Our target is a carotenoid 1,2-hydratase from Balneolaceae, or possibly one domain of it. The site we care about is a stretch of helices, strands and loops, rich in aromatic and other hydrophobic side chains, with a few positive charges among them.

Here is the target's sequence: MNVLSDFNKDARHTPRRSGGYEWWYFDGLSHDEKYGFVIIFYEGNPFSTRYNRALGDSKEPLPSAYPAISISIYEEGKPIYYSFTEFDEADCSFSEEHPHIQMGAHYMESHQEEDTLVYEITLAETLASGDQLDGTVKFESQYSESDLFSERSDDEQGHMWNLVQPRAHCKANLNISEPGEEERQIVFEGRGYHDHNNGNEPMCNEFIDWYWGRIHFDYATLVYYVMNHHEGERHCAWLLSDDNSTVIETFDEVSLADKGWTLFGLKAARKVGLRSERGEVQVQHSRVLDNGPFYQRYQSDAFLRLADEEIVEKKQGICEYIYPNRIYSRIFWPFVDMRIRYKKEKPHWVQRSKRLYRWTW

And here is our starting design, an 86-residue minibinder: KKLRLLDVSDDDLEGINEDADDDVDFDEMDEDYDDVTKQLSKSQLKKAKKKFKKYVKFLKKERGGDENLSSAQIAHLFVLVLLSMR

Modelled complex:
């Protein structure tokens, strides 16, 4: 795995190989932690049963043929909106020069204004049920030309993880309308996180599973990645300065505790412990936001203590557990097909009803 | 609570941990189950039960033995199987 923090490398990755994947991940939590969202743009949607079927049939499919977006909106730790749409590639464009994506009526754009890095996302989605989502999300962070991790990156093969905006100011203005019901407006300010991930082969070739999480403490941003590679366990765990310029603390000890079974029979730790000589973070997966056959997403409670600084904080964050081998197991594909709307096909019958589609969230 | 949504043998449900059912609203599940089953034929429902037994068997094998799903997890999975039938 290769780790970066570089806006200039946030454009579409090249070269691309069959079985490859790429995504741009954005999340935000309101300052009071009541509202949240996760927005992910994919090119080579790794969850696509159409992409994975073509791989299994040895058709050498290219990731460019499987662009998709997933959108999740949360209120008080519960999903209030979800969509996952795979588009025809003809309706999409991904810039190789700058971070800029057009995907149907959705788009993401970026620019730098002196010392500020800005990302803007416009959403426009119509579900098969007739539900609609429209709105904007804006991320602003301090920009630095130096890469936090450039001197540590000696393995240029495998998965790339680019922490573009570990911490950003986030503004969300989202509108959900349902046929025959009142329009719902979600407007908030908060803290956001943006990263970019890619790889040239199916994720299960490199990873057995992983835990990821990010928490915005007042003092600093926690970001961690606890990976079980086929070659052995690895982890990255840092406190990053609030201007994204400096690694304040590295946690060299990791513990995974309180393992339990998920809806689809995954065994996942409900507690992640991170320790250094100066302090610790305890992450508790208090609330499940999303259940899948290959992953879980949480709105977690996290507790930071740094003895030398007399820092004691409790904040919530977004965390995930992923078991990528199951992505390629056909036994779960019927569930995936209920969840992903393939725009080149008729919607699954469940997708025509909000109430029924909500079971997949 | 009793898991009444399933018409499967006790052998197929072996290892269910009933004490792990803390967060499940079985009354809501029963209502959705009734609504969904009205939209399925007898043949589809029979196929759904058979498919569900295969999922439970697969999950037990993949987990390597003695680990158990809760009654709530099993009930939720069954509703998802019903929904996947068309």
């Amino acid at each position: 795995m290769n780790v970066l923090s570089d806006f200039n490398k946030d454009a579409r990755h090249t070269p691309r190989r069959s079985g490859g994947y790429e995504w741009w991940y954005f999340d935000g939590l309101s300052h009071d932690e009541k509202y949240g969202f996760v927005i992910i743009f994919y090119e080579g949607n790794p969850f696509s049963t159409r992409y994975n079927r073509a791989l299994g049939d040895s058709k050498e499919p290219l990731p460019s043929a499987y662009p998709a977006i997933s959108i999740s909106i949360y209120e008080e730790g519960k999903p209030i909106y979800y969509s996952f749409t795979e588009f025809d590639e003809a309706d999409c464009s991904f810039s190789e020069e700058h971070p800029h994506i057009q995907m149907g009526a959705h788009y993401m754009e970026s620019h730098q204004e002196e010392d500020t890095l800005v990302y803007e996302i416009t959403l426009a989605e119509t579900l098969a049920s007739g539900d609609q989502l429209d709105g904007t999300v804006k991320f602003e962070s301090q920009y630095s030309e130096s890469d936090l991790f450039s001197e540590r990156s000696d393995d240029e093969q495998g998965h790339m993880w680019n922490l573009v905006q570990p911490r950003a100011h986030c503004k969300a203005n989202l509108n959900i309308s349902e046929p025959g019901e009142e329009e719902r407006q979600i407007v908030f300010e908060g803290r956001g996180y943006h990263d970019h991930n890619n790889g040239n082969e199916p994720m299960c070739n490199e990873f057995i599973d992983w835990y990821w999480g990010r928490i915005h403490f007042d003092y600093a941003t926690l970001v961690y990645y606890v990976m079980n590679h086929h070659e052995g366990e690895r982890h990255c765990a840092w406190l990053l300065s609030d201007d994204n310029s400096t690694v304040i603390e590295t946690f060299d000890e990791v513990s995974l505790a309180d393992k339990g079974w998920t809806l689809f029979g995954l065994k996942a730790a409900r507690k992640v412990g991170l320790r250094s000589e100066r302090g610790e973070v305890q992450v508790q997966h208090s609330r499940v936001l999303d259940n899948g056959p290959f992953y879980q997403r949480y709105q977690s409670d996290a507790f930071l203590r740094l003895a030398d600084e007399e820092i004691v904080e409790k904040k919530q964050g977004i965390c995930e557990y992923i078991y990528p081998n199951r992505i390629y197991s056909r036994i779960f594909w019927p569930f995936v097909d209920m969840r992903i709307r393939y725009k080149k096909e008729k919607p699954h019958w469940v997708q025509r009803s909000k109430r029924l589609y909500r079971w997949t969230w | 609570k009793k898991l009444r949504l399933l018409d499967v043998s006790d052998d197929d449900l072996e290892g269910i941990n009933e004490d792990a059912d803390d967060d499940v609203d079985f009354d809501e599940m029963d209502e959705d189950y009734d609504d969904v089953t009205k939209q399925l034929s007898k043949s589809q429902l029979k196929k759904a039960k058979k498919k569900f037994k295969k999922y439970v068997k697969f999950l037990k094998k993949e987990r390597g033995g003695d680990e158990n799903l809760s009654s709530a997890q099993i009930a939720h999975l069954f509703v998802l199987v019903l929904l996947s039938m068309r």

Every structure and every effect on binding that I describe is inferred by computation, not observed at the bench.

The binder meets the site with three helices. Helix 1 lies against the target's W349, R355 and W359. Helix 2 covers target residues I331 and F332 and reaches R326 and W261. Helix 3 runs from the target's L263 and F264 across F335 and M338 to W349. We compare each variant with the best design so far, which I call the incumbent, and mutations are always in the binder.

We begin in helix 3. The binder with L80A is predicted to underperform the incumbent. L80 nestles against the target's F264, F335, M338 and W359, and with alanine there the binder cannot be placed reliably. A lone methyl group probably leaves too much of that hydrophobic space empty.

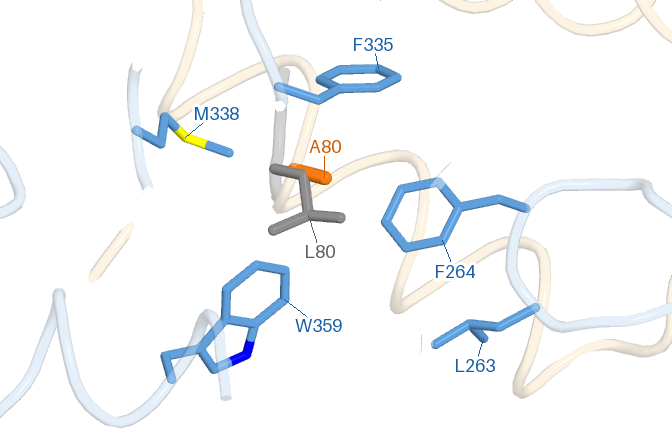
L80A, with the old side chain in gray, the new one in orange, and target residues including F264, F335, M338 and W359 in blue. Each close-up shows one of several predicted models, with close polar atoms joined by dashes; some don't hold up in repeat predictions, and the text doesn't count them.

If you make L80S instead, predicted binding goes down. Again we get no dependable model of the complex. Serine is small and polar, so it presumably gives up leucine's packing while bringing a hydroxyl into greasy surroundings.

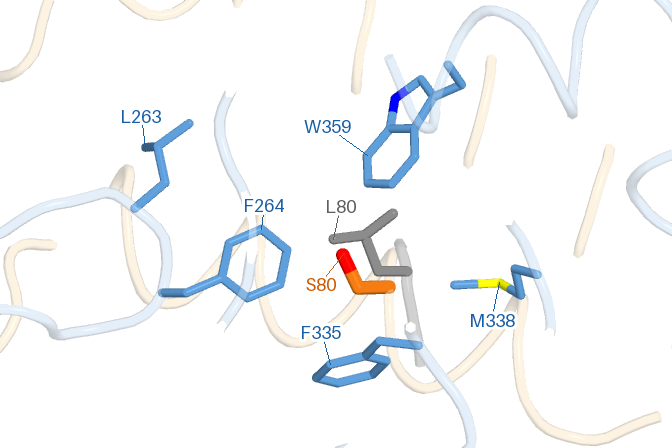
L80S beside the target's F264, F335, M338 and W359.

For the variant with L59Q and S84F, the computed affinity declines. In the incumbent, L59 on helix 2 touches the target's F264 and F332, while S84 on helix 3 sits against its P334 and M338. The new arrangement is uncertain. Glutamine may be too polar for the aromatic rings, or phenylalanine too bulky for serine's place, and we cannot separate the two.

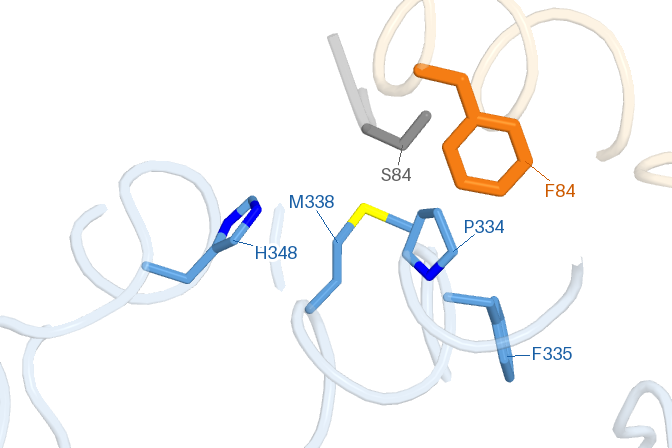
S84F with target residues P334, F335, M338 and H348.

The binder with E67F and Q73V is expected to bind less well than the incumbent. E67, in the loop after helix 2, hydrogen-bonds to the target's W261 and forms a salt bridge with its K267. Q73, on helix 3, hydrogen-bonds to the target backbone at W261 and T262. No clear binding geometry emerges for the variant, but neither new side chain can make those polar bonds, which may explain the loss.

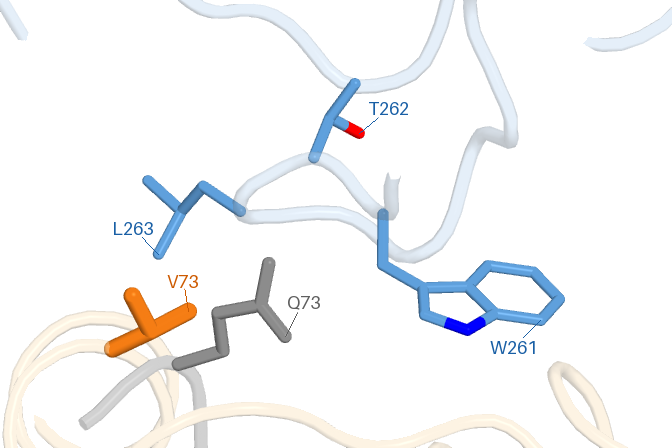
Q73V next to the target's W261, T262 and L263.

If you make Q73M and L83A, both in helix 3, modelled binding goes down. L83 reaches into a cluster formed by the target's M338, W349, V350, L356 and W359. Alanine would fill little of it, and methionine would give up the hydrogen bonds of Q73. Either could be responsible, and there is no trustworthy structure to consult.

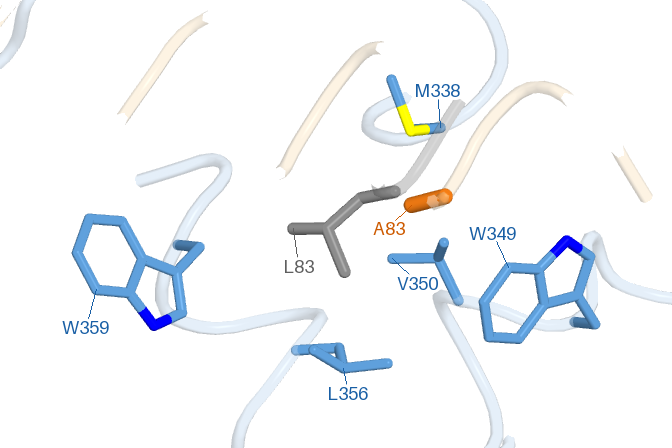
L83A among target residues M338, W349, V350, L356 and W359.

For the variant with D32V and D35E, in helix 1, the predicted affinity improves greatly. Both aspartates form salt bridges with the target's R355, and D32 also hydrogen-bonds to its W359. V32 trades those polar bonds for simple packing against the same pair. E35, one carbon longer than aspartate, keeps its salt bridge and also reaches the target's L356. Nearby, binder residues E28 and V36 gain contact with the target's W359 and W349, respectively. My reading is that the helix gains hydrophobic contact while still pairing with the arginine, though neither mutation can take the credit alone. This is our new incumbent.

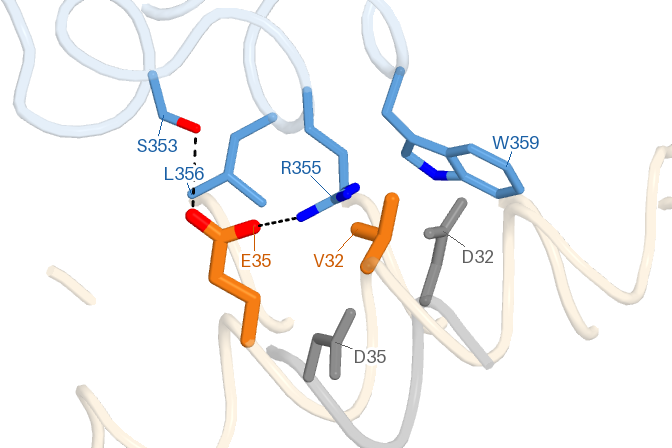
D32V and D35E with the target's S353, R355, L356 and W359.

The binder with L83W is predicted to fall far short of that incumbent. Leucine sits among the target's M338, W349, V350, L356 and W359, whereas the tryptophan version has no well-defined place on the target. The likely reason is that the large, rigid indole does not fit, however hydrophobic it is.

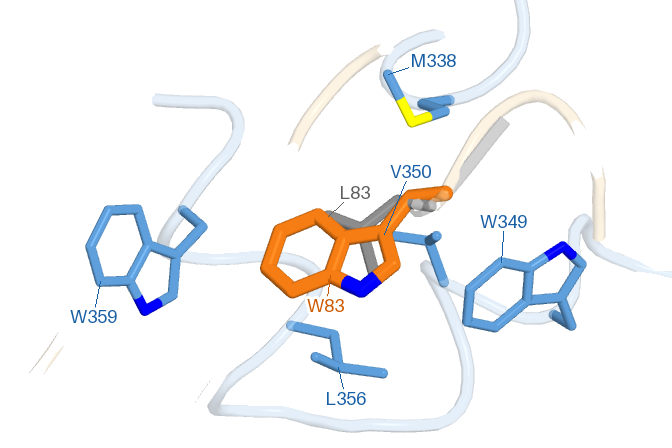
L83W and target residues M338, W349, V350, L356 and W359.

If you make E35N and L69S, computed binding drops sharply. The model leaves the complex unresolved, so we reason from the old contacts. Asparagine is neutral and shorter than E35, so it cannot keep the salt bridge to the target's R355 and may miss L356. L69, in a binder loop, only grazes the target's T262, L263 and G265. That makes position 35 the more obvious suspect, although serine might also unsettle the loop.

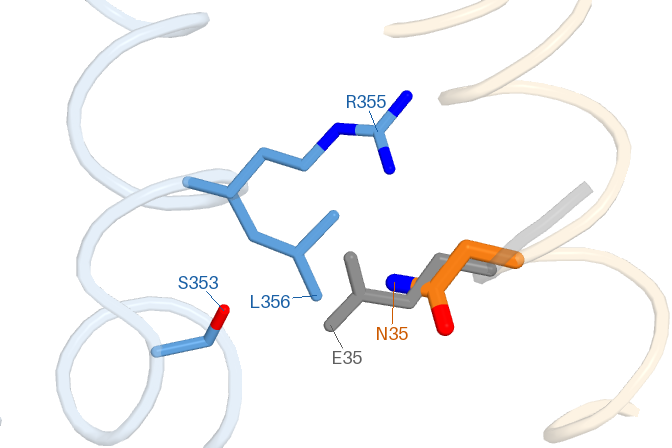
E35N near the target's S353, R355 and L356.

For the variant with D19E and V32W, the expected affinity declines steeply. D19 lies in a loop with no lasting hold on the target, while V32 rests on the target's R355 and W359. Tryptophan may crowd those residues, but we have no reliable structure, and I cannot exclude a contribution from D19E.

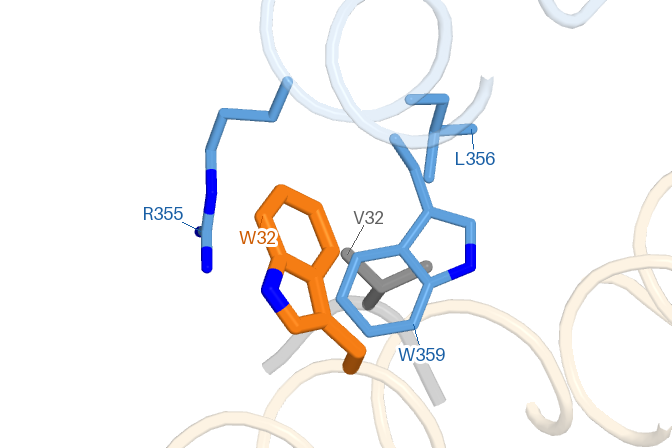
V32W beside target residues R355, L356 and W359.

The binder with F58M and H76L underperforms the incumbent in the prediction. Both positions keep their target partners: I331 and F332 for M58 on helix 2, L263 and W359 for L76 on helix 3. The changes appear elsewhere. The binder's R63 and D66 gain polar bonds to the target, but its V32, L77 and L80 lose contact with the target's R355, F264 and W359, respectively. Perhaps the binder shifts a little, and the new bonds do not repay the lost packing.

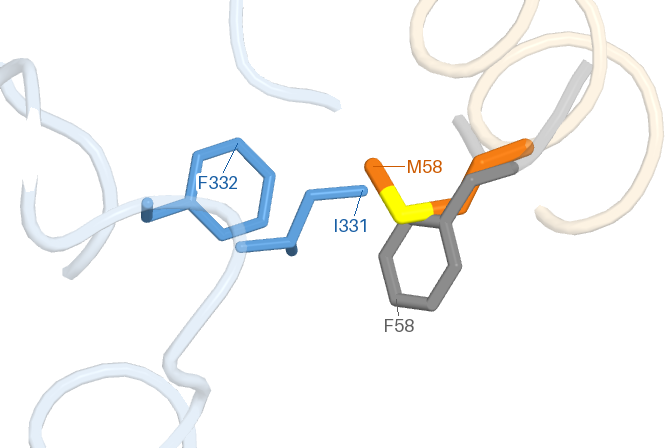
F58M with the target's I331 and F332.

If you make Y55L, in helix 2, predicted binding goes up. In the incumbent, tyrosine lies against the target's I331, F332 and F335, and leucine touches the very same residues. Meanwhile the binder's L77 exchanges target residue F335 for L263, and V32 loses touch with the target's R355. These contacts do not explain the gain, though a compact, nonpolar side chain may simply sit better here. We carry Y55L forward.

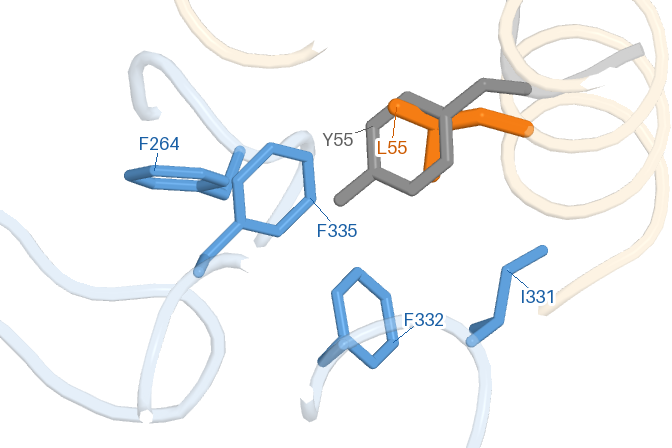
Y55L alongside target residues F264, I331, F332 and F335.

For the variant with L77W and S84T, both in helix 3, the modelled affinity improves. L77 touches the target's L263 and F264, while W77 spans its F264, F332 and F335, a broad ring among aromatic neighbors. T84 keeps serine's contacts with the target's P334 and M338 and adds F335. Elsewhere, binder residues V24 and H76 pick up the target's L263 and F264, respectively, and binder residue N68 leaves its W261. Fuller coverage of the phenylalanines plausibly helps, but we cannot divide the credit. Both mutations join the incumbent.

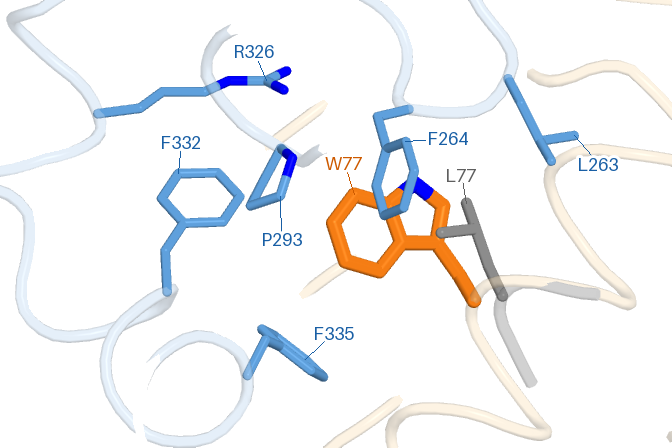
L77W with target residues including L263, F264, F332 and F335.

The binder with E28D and E31L, in helix 1, is predicted to match the incumbent. Beforehand, E28 leans on the target's W359 and E31 pairs with its R355. Afterward, L31 hardly reaches that arginine, but D28 forms a salt bridge to it. One acid seems to stand in for another, and we keep the incumbent.

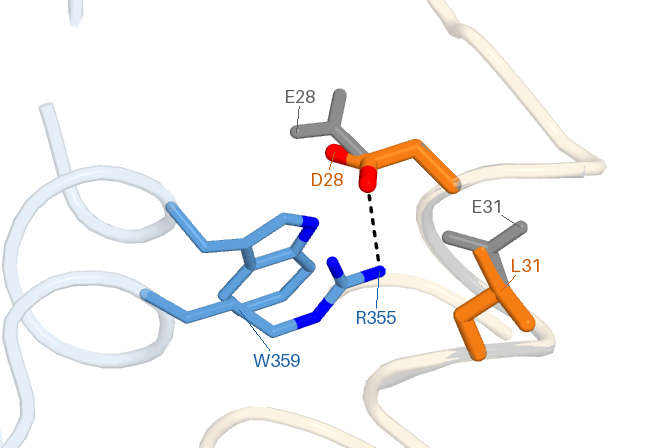
E28D and E31L near the target's R355 and W359.

If you make F58L and Q73Y, computed binding goes down a long way. L58 still meets the target's I331 and F332. Y73 lies against its T262 and L263, but without glutamine's hydrogen bond to the T262 backbone. The binder's W77 also moves from the target's F332 toward L263, where it gains a backbone hydrogen bond, and V24 and H76 lose their recently gained contacts. The missing glutamine bond, the smaller side chain at 58 and this rearrangement could all contribute.

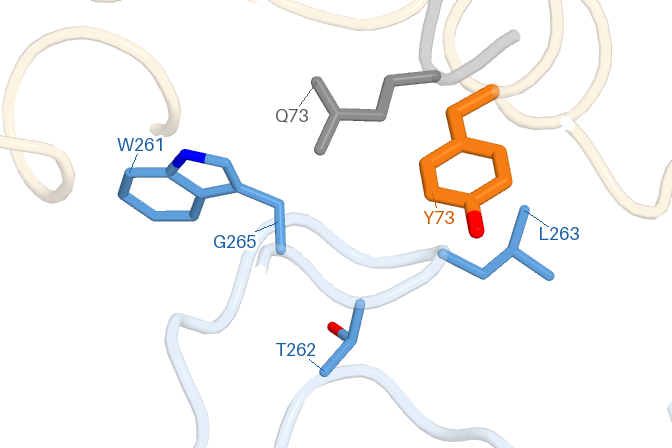
Q73Y beside target residues W261, T262, L263 and G265.

For the L80F variant, the predicted affinity holds steady. Phenylalanine keeps leucine's contacts with the target's F264, F335 and W359 and adds M338 and T360. Taken with alanine and serine, this suggests that position 80 needs a substantial hydrophobic side chain, and that leucine is already enough. The incumbent stays.

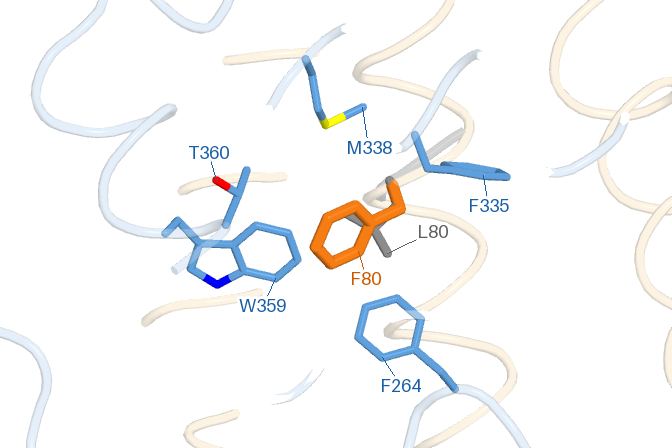
L80F among the target's F264, F335, M338, W359 and T360.

The binder with E62Q and L83V is expected to underperform the incumbent by a wide margin. E62, on helix 2, forms a salt bridge with the target's R326, which neutral glutamine cannot do. Valine is shorter than L83 and less comfortable in a helix, so it may underfill the cluster around the target's M338 and W349. The complex cannot be modelled with confidence, and either mutation may be to blame.

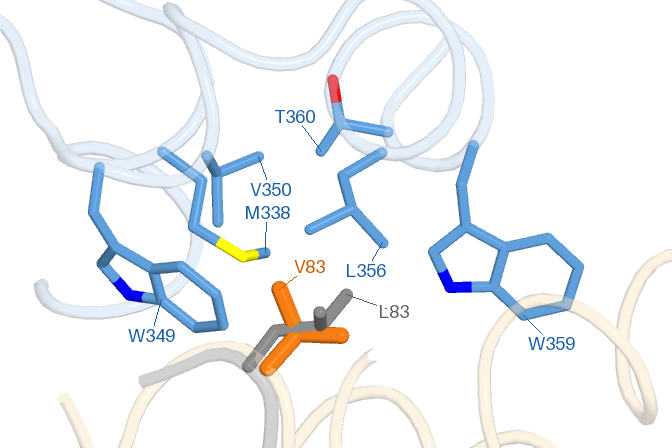
L83V with target residues M338, W349, V350, L356, W359 and T360.

So the best design overall carries D32V, D35E, Y55L, L77W and S84T. It is predicted to bind far better than the start, with a confidently modelled interface.

Here is its sequence: KKLRLLDVSDDDLEGINEDADDDVDFDEMDEVYDEVTKQLSKSQLKKAKKKFKKLVKFLKKERGGDENLSSAQIAHWFVLVLLTMR

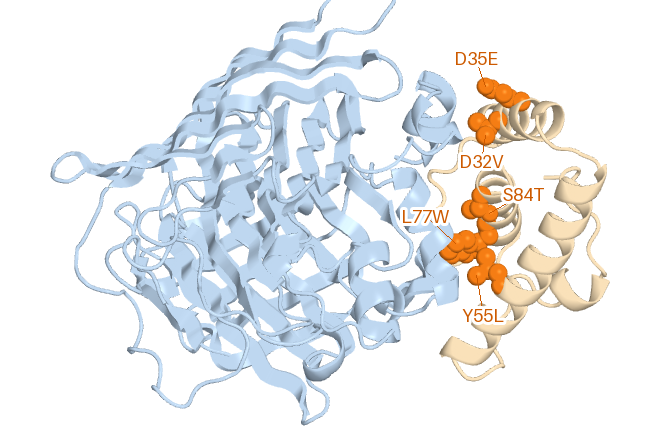
The whole final complex, with the target in pale blue, the binder in pale orange and the side chains that differ from the start as orange spheres.

What, then, does this target want from a binder? The predictions favor a hydrophobic face with side chains of well-matched size. Helix 3 carries its center: leucine or phenylalanine at 80, leucine at 83, and the pairing of tryptophan at 77 with threonine at 84 around the target's F335. Helix 2 does best with leucine at 55, alongside F58 and L59, over the target's I331, F332 and F335. On helix 1, the favored combination is valine at 32 against the target's W359 and glutamate at 35 paired with its R355.

Around that face, the predictions favor keeping an acid at 62 for the target's R326 and glutamine at 73 for its T262 backbone, though that evidence comes only from paired mutations. They argue most directly against alanine or serine at 80 and tryptophan at 83. More tentatively, they suggest that you avoid shrinking 83, putting large aromatics at 32 or 84, or removing a salt bridge without supplying another.